Side-chain substitutions in a minibinder for a Fusobacterium DeoR family regulator

The target is a DeoR family transcriptional regulator from Fusobacterium.

Target sequence: MLKKESEKVNIKALVPIYIREILDEDIKHFRIAKYTLCNQILIKFSRCSDNNFSKITPFEKKEYLQFAVQKENITRYSELRELNKDKTESEMIREIFASYTTMPPFLREINLFEEKIVFLMTAKKEYKKLKLHTDDGFIEGKIEDIRRNEENNYLEVIINSKSYYISRLTIIN

Starting binder sequence: MNKLHKKLYKFAQKMFKLANKFLKKLDKLYEKARKTGDSEKREKILEEAQELWEDYYDKLDKEWYEFWKDLQKDIK

Predicted starting complex, target first:
Amino acid sequence: MLKKESEKVNIKALVPIYIREILDEDIKHFRIAKYTLCNQILIKFSRCSDNNFSKITPFEKKEYLQFAVQKENITRYSELRELNKDKTESEMIREIFASYTTMPPFLREINLFEEKIVFLMTAKKEYKKLKLHTDDGFIEGKIEDIRRNEENNYLEVIINSKSYYISRLTIIN
Amino acid sequence: MNKLHKKLYKFAQKMFKLANKFLKKLDKLYEKARKTGDSEKREKILEEAQELWEDYYDKLDKEWYEFWKDLQKDIK
């Protein structure tokens, strides 16, 4: 069967409940759609080597993870399926998402938001005044610090003596 | 690709390797737990899995601390 970029691809995979719980927490914290996050994970965490974590113990509670593959990712997803043809879709998805969810928040963010983080680090090094849209609306300032929040392990920047989560800010300039 | 980007990329690669090693070890323990018919043995194996998980997170925290400490020298 020939798959075209215009065709819809929907993933349905049985996953341990902790994967759903961590995804839901990240969706809430990042303030993005499940569709968006799941597609980013699919692409960015699919390069992990085979970890065999696709086998879920029978005493773990399980739920279905369902999401559509973004149009832009359909070709790459087809390549992933071919590379993993010895596994079911459910098995492959469990391995990818286990790789994501077994990392603490700051490591998940480094992989999801690499370009933004590099930009912020470079701006700090160069003492650049930035224009940002944040949870507090539009702000301007220089980055005073970039750090891991000690309570929840998500990454934040300090600007004008106030903290802002990196996942929630947009760089305007 | 600048120096900061290369350092972040290398760190991410190292972290993927650690996660992958952990997940392979965890899978082997879970498979042993599935195969045993003895509930006492299964509980011991699951305790080993919990210890493996804790060791993994400790290793990740250590690697992060060393990486971030080094990175801060470049962005001060």

All structures and binding effects here are computed, and only experiments could confirm them.

The first mutant, L8->Q, gives a large predicted loss. In the binder's first helix, L8 rests against the target's I110, E114 and I117, and with glutamine there the complex cannot be modelled reliably. A polar amide is probably a poor partner for the two isoleucines. The starting design remains the parent sequence, the best so far and the basis for the next substitution.

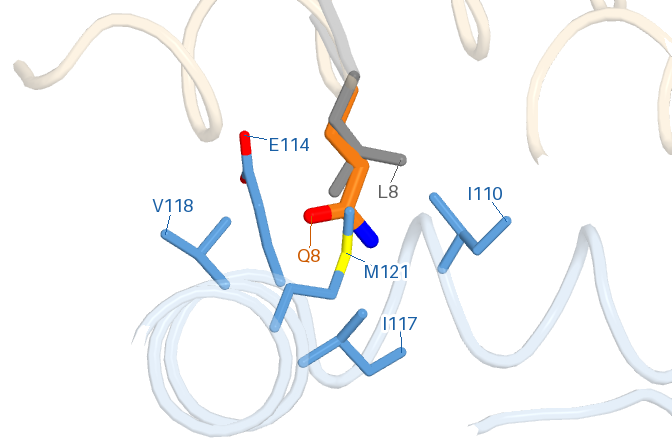
L8->Q near target residues I110, E114 and I117, with the old side chain gray, the new one orange and the target's residues blue. In every panel, a dashed line is a polar contact in that particular model; the description keeps to bonds found in a majority of the models.

R34->K is computed to be unfavorable. At the far end of the first helix, R34 hydrogen bonds to the backbone of target I56 and touches T57 and P58. Lysine keeps only the P58 contact, and the binder's L26 and Y30 also slip off target F53. Since the charge is unchanged, arginine's reach and hydrogen-bonding geometry seem to matter at this loop.

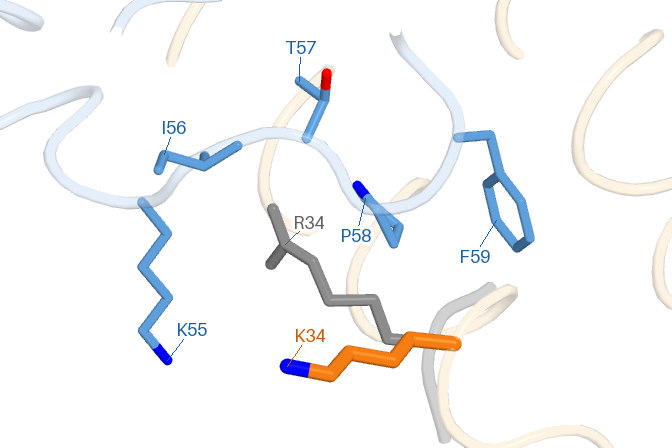
R34->K beside target residues I56, T57 and P58.

L26->W brings a large predicted loss. L26, also in the first helix, lies against F53 in a target loop, while the tryptophan mutant has no dependable binding arrangement. Both side chains are hydrophobic, so the larger, stiffer ring may simply not fit where leucine does.

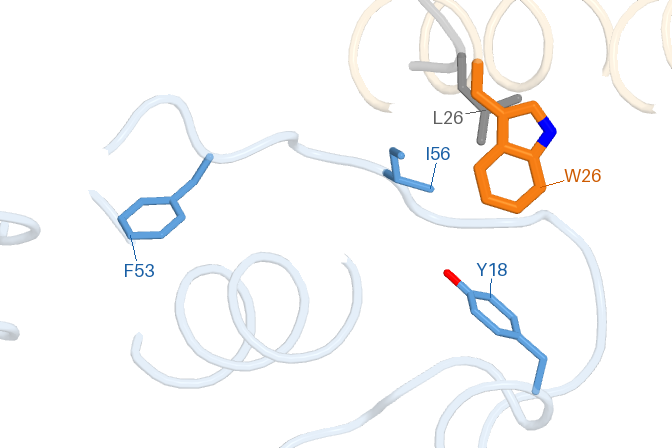
L26->W with target residues Y18, F53 and I56.

In the second helix, W68->F is computed to be strongly unfavorable. W68 touches I146 on a target strand and hydrogen bonds to its backbone. Phenylalanine is smaller and lacks the ring NH that donates this bond. Either difference could contribute, but the mutant's placement is too uncertain to tell.

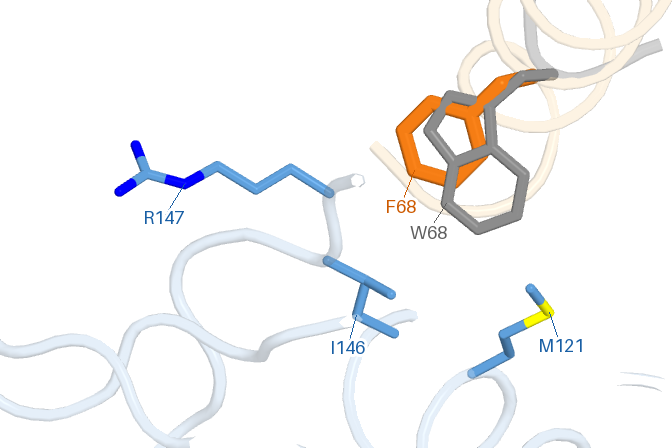
W68->F alongside target residues M121, I146 and R147.

For K24->Y, the prediction is a loss. The binder's K24 leans on target N51, whereas tyrosine finds no lasting partner. Nearby, the binder's L23 loses N51 and F53, and L26 loses F53 too. A flexible lysine may follow this polar loop more easily than a rigid ring can.

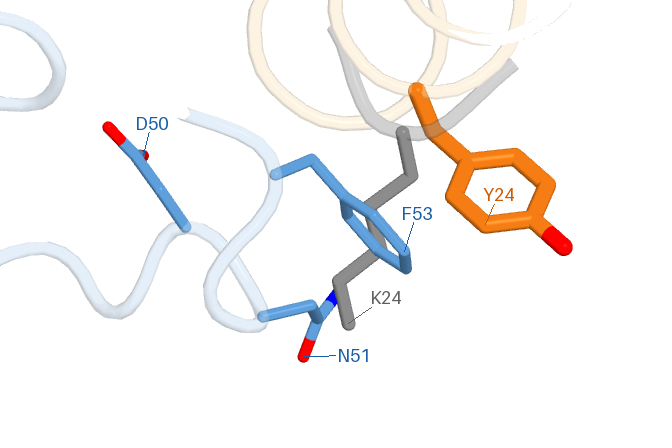
K24->Y next to target residues D50, N51 and F53.

L4->Y produces a large predicted loss. Close to the binder's N terminus, L4 sits against M121 on a target helix. With tyrosine, it is no longer clear how the two proteins would meet. The longer ring and its hydroxyl may be hard to accommodate at a spot where leucine makes a compact, nonpolar contact with methionine.

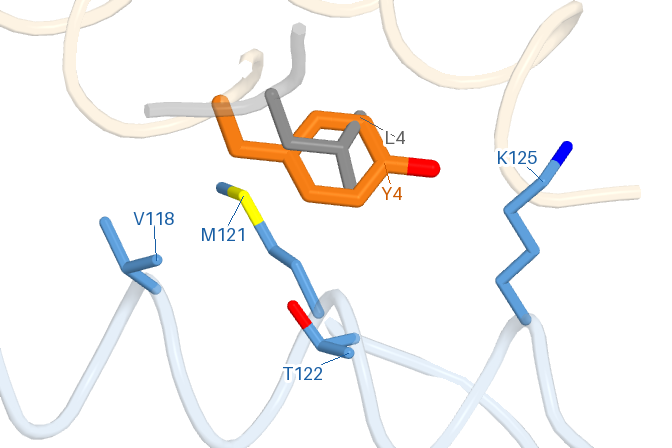
L4->Y near target residues V118, M121, T122 and K125.

L8->V is computed to be highly unfavorable. Valine preserves the hydrophobic character of the leucine that meets target I110, E114 and I117, yet no trustworthy complex emerges. It is one carbon shorter and branches next to the backbone, which also makes it less suited to a helix. Taken with the glutamine mutant, this suggests that position 8 needs leucine's shape as well as its nonpolar surface.

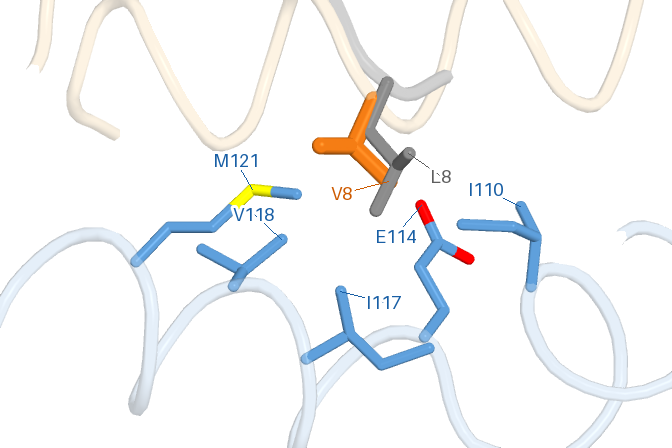
L8->V facing target residues I110, E114, I117 and M121.

A predicted loss follows from F22->Y. F22, midway along the first helix, touches target T102, and tyrosine does not hold that contact or any other with the target. The binder's H5 also loses its hydrogen bond to E114, while L23 and K24 come away from N51. The only added group is a hydroxyl, which may shift the ring enough to disturb how the helix sits, though the contacts do not show how the effect travels as far as H5.

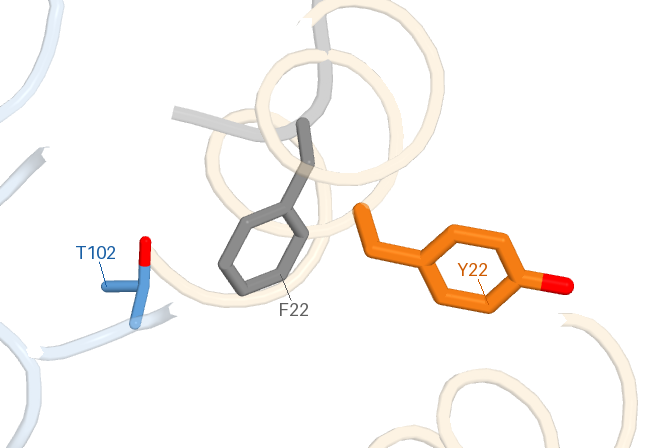
F22->Y beside target residue T102.

L26->D is computed to be very unfavorable. It replaces the leucine against target F53 with a short, negatively charged side chain, and the resulting complex is too uncertain to read. A carboxylate is costly to shield from water and offers little to a phenyl ring. With both tryptophan and aspartate faring badly, this position appears to prefer a hydrophobic side chain of moderate size.

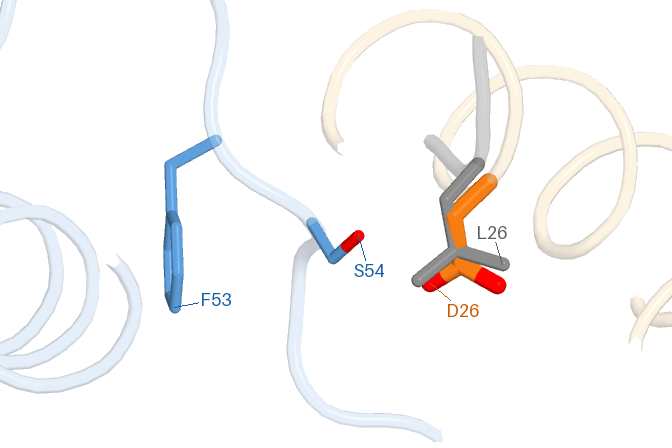
L26->D with target residues F53 and S54.

With L8->N, the predicted loss is large. Asparagine is close to leucine in size and branching, but it presents a polar amide to target I110 and I117, and the binder has no reliable placement. Glutamine, valine and asparagine all point to the same reading: this patch of target helix probably needs reach and hydrophobicity together. The parent sequence keeps L8.

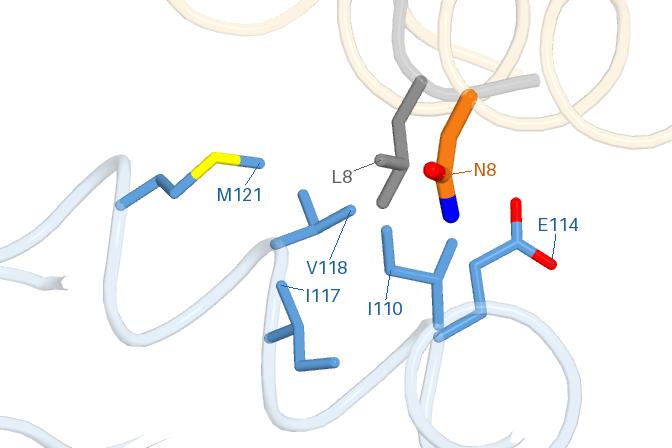
L8->N near target residues I110, E114 and I117.

Y56->I leads to a large predicted loss. From the second helix, Y56 lies against target T102 and hydrogen bonds to its backbone. Isoleucine has neither the ring nor the hydroxyl, and the mutant cannot be positioned on the target with any certainty. It is likely too short to stand in for tyrosine, although this substitution cannot separate the value of the ring from that of the bond.

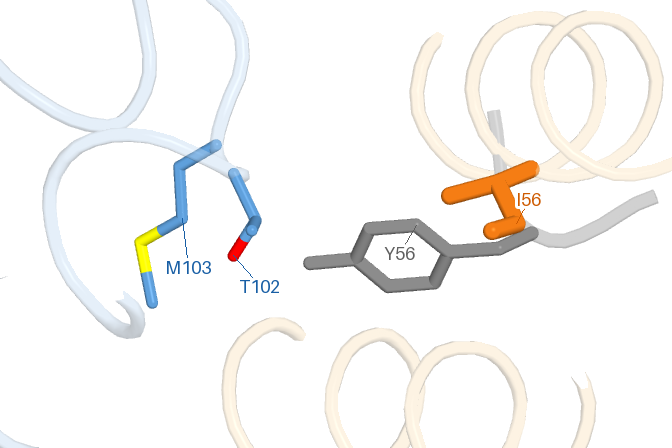
Y56->I alongside target residues T102 and M103.

D27->N gives a predicted gain. In the first helix, D27 rests on target F53. Asparagine keeps that contact and adds a hydrogen bond to the backbone of N52, while the binder's N20 comes into contact with N51. The two side chains are nearly the same shape, but the amide can donate a hydrogen bond and carries no charge, which plausibly suits both the loop's backbone and the neighboring phenyl ring. This mutant becomes the parent sequence.

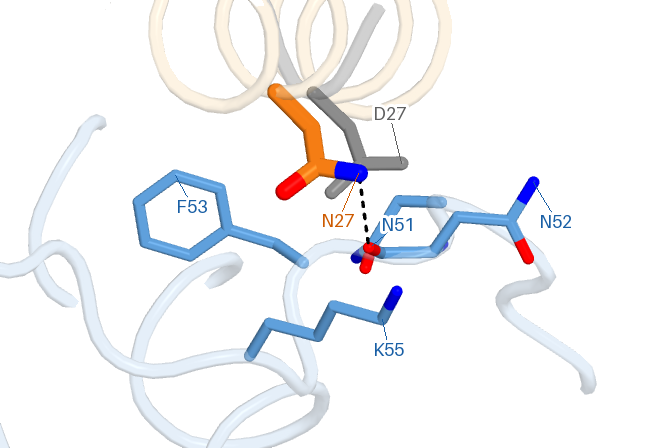
D27->N next to target residues N51, N52 and F53.

N20->Q is computed to be unfavorable. In the new parent sequence, N20 touches target S49 and N51 and hydrogen bonds to N51. Glutamine, one methylene longer, leaves those residues and bonds to S99 instead. The binder's A19 gains a contact with M103, but F16 loses N111 and K24 loses N51. The shorter amide seems better placed to hold the loop, and a bond to S99 apparently does not make up for letting it go. N20 stays.

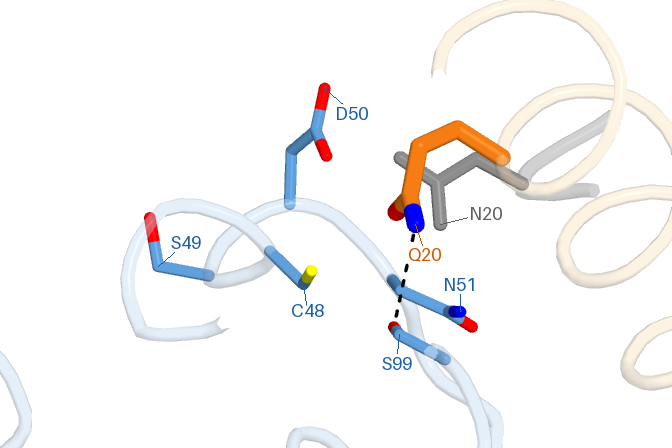
N20->Q with target residues S49, N51 and S99.

For A19->T, the result is a predicted gain. A19, in the first helix, only grazes target T102 and M103, while threonine makes full contact with both. Its extra methyl and hydroxyl probably fill space that alanine leaves open. There are costs along the second helix, where Y56 and W68 lose their hydrogen bonds to the target backbone and W64 loses L155. Those two bonds thus look dispensable in this setting, which hints that ring size matters in the earlier substitutions at positions 56 and 68. T19 joins N27 in the parent sequence.

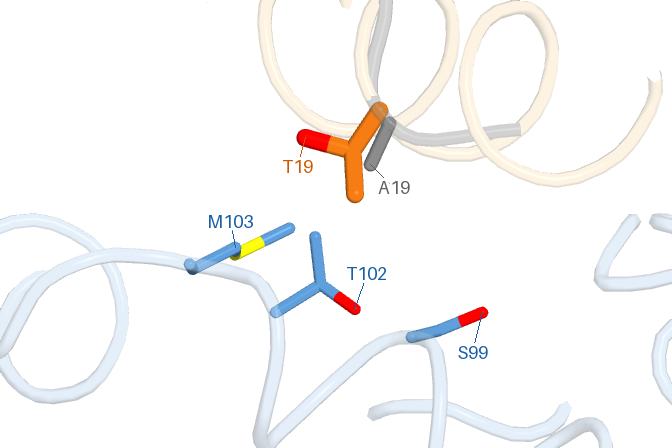
A19->T facing target residues S99, T102 and M103.

W64->F leaves predicted binding essentially unchanged. W64, in the second helix, touches target F106, I110 and R148, and phenylalanine keeps F106 and R148 but no longer reaches I110. Elsewhere, the binder's A33 and R42 pick up contacts with F59 and W68 recovers its bond to the I146 backbone, while L8 loses M121. These shifts may roughly cancel, and a smaller aromatic ring seems adequate here. The parent sequence retains tryptophan.

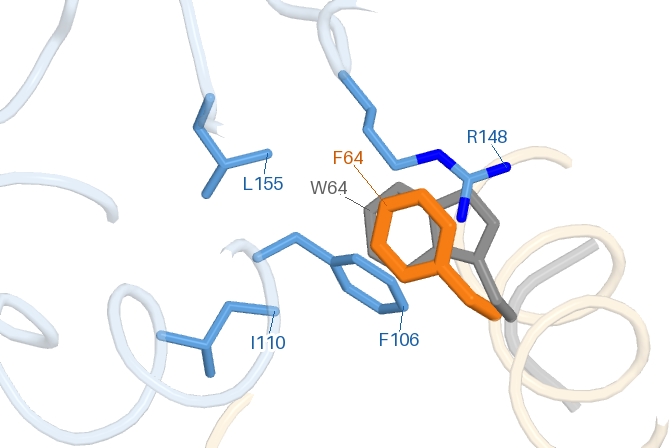
W64->F among target residues F106, I110, R148 and L155.

D61->E is computed to be favorable. D61, in the second helix, forms a salt bridge with target R148 in the starting design, but in the current parent sequence it only brushes that arginine. Glutamate restores the bridge, most likely because its extra methylene carries the same negative charge farther out. The binder's L60 also gains a contact with F106, and R42 gains one with F59. E61 is carried forward along with T19 and N27.

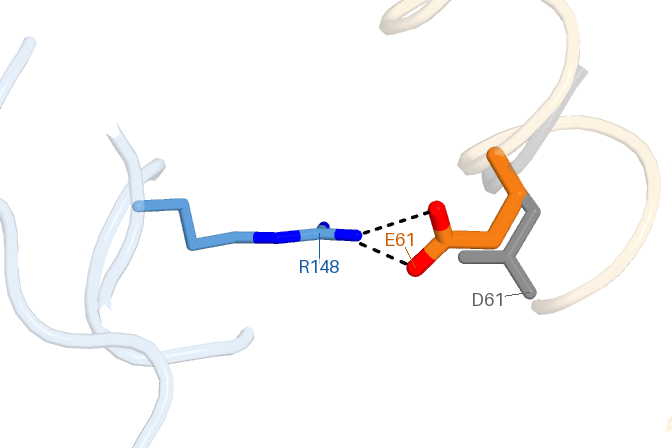
D61->E beside target residue R148.

Y9->K makes no appreciable predicted difference. Early in the first helix, Y9 has only glancing contact with target R47 and E114. Lysine lies against E114 and forms a salt bridge with it, and the binder's W64 regains I110. However, L23 loses F53, and N27 loses its contact and hydrogen bond with N52. The new charge pair may be offset by this looser hold on the loop, so the parent sequence keeps Y9.

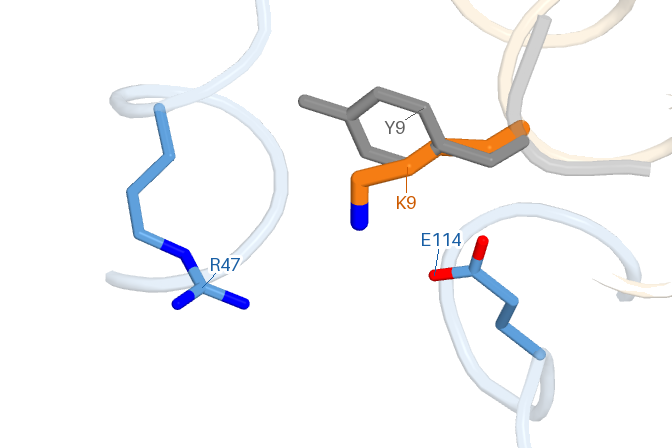
Y9->K near target residues R47 and E114.

The best design overall carries A19->T + D27->N + D61->E. It shows a large predicted gain over the starting design, and its interface is modelled with confidence.

Final binder sequence: MNKLHKKLYKFAQKMFKLTNKFLKKLNKLYEKARKTGDSEKREKILEEAQELWEDYYDKLEKEWYEFWKDLQKDIK

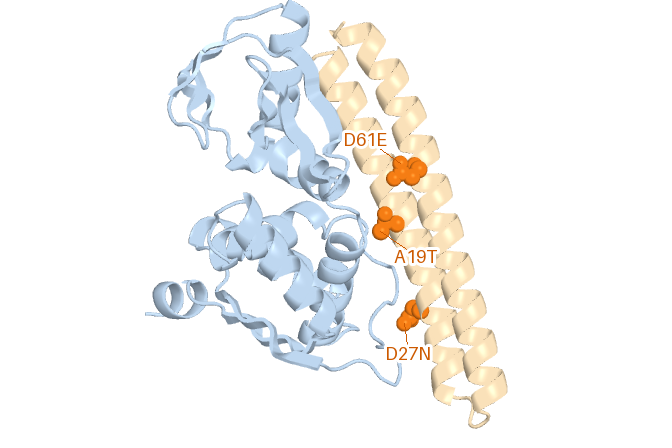
The whole final complex, with the target pale blue, the binder pale orange and the side chains that differ from the start shown as orange spheres.

The predictions favor a binder that lays hydrophobic side chains along the target's helical surface from L107 to M121. Leucine is preferred at binder position 8, against I110, I117 and M121, and at position 4, against M121. F11, M15, F16, L60, L71 and I75 add to the nonpolar contact, though they are not varied here. Around target T102 and M103, the favored binder residues are threonine at 19, phenylalanine at 22 and tyrosine at 56. Position 68 does best with tryptophan against I146, while position 64 accepts either tryptophan or phenylalanine beside F106 and R148.

At the polar edges, the predictions favor side chains of well-matched length. The target loop from N51 to P58 is best met by asparagines at 20 and 27, lysine at 24 and arginine at 34, and target R148 by glutamate at 61. Position 26 prefers leucine to tryptophan or aspartate, even though it makes no steady target contact in the final model. The changes to avoid are polar or shorter residues at 8, bulky rings at 4, 24 and 26, an added hydroxyl at 22, a longer amide at 20, and smaller side chains at 56 and 68. An extra salt bridge, as from position 9, offers no predicted benefit when it comes with lost contacts along the loop.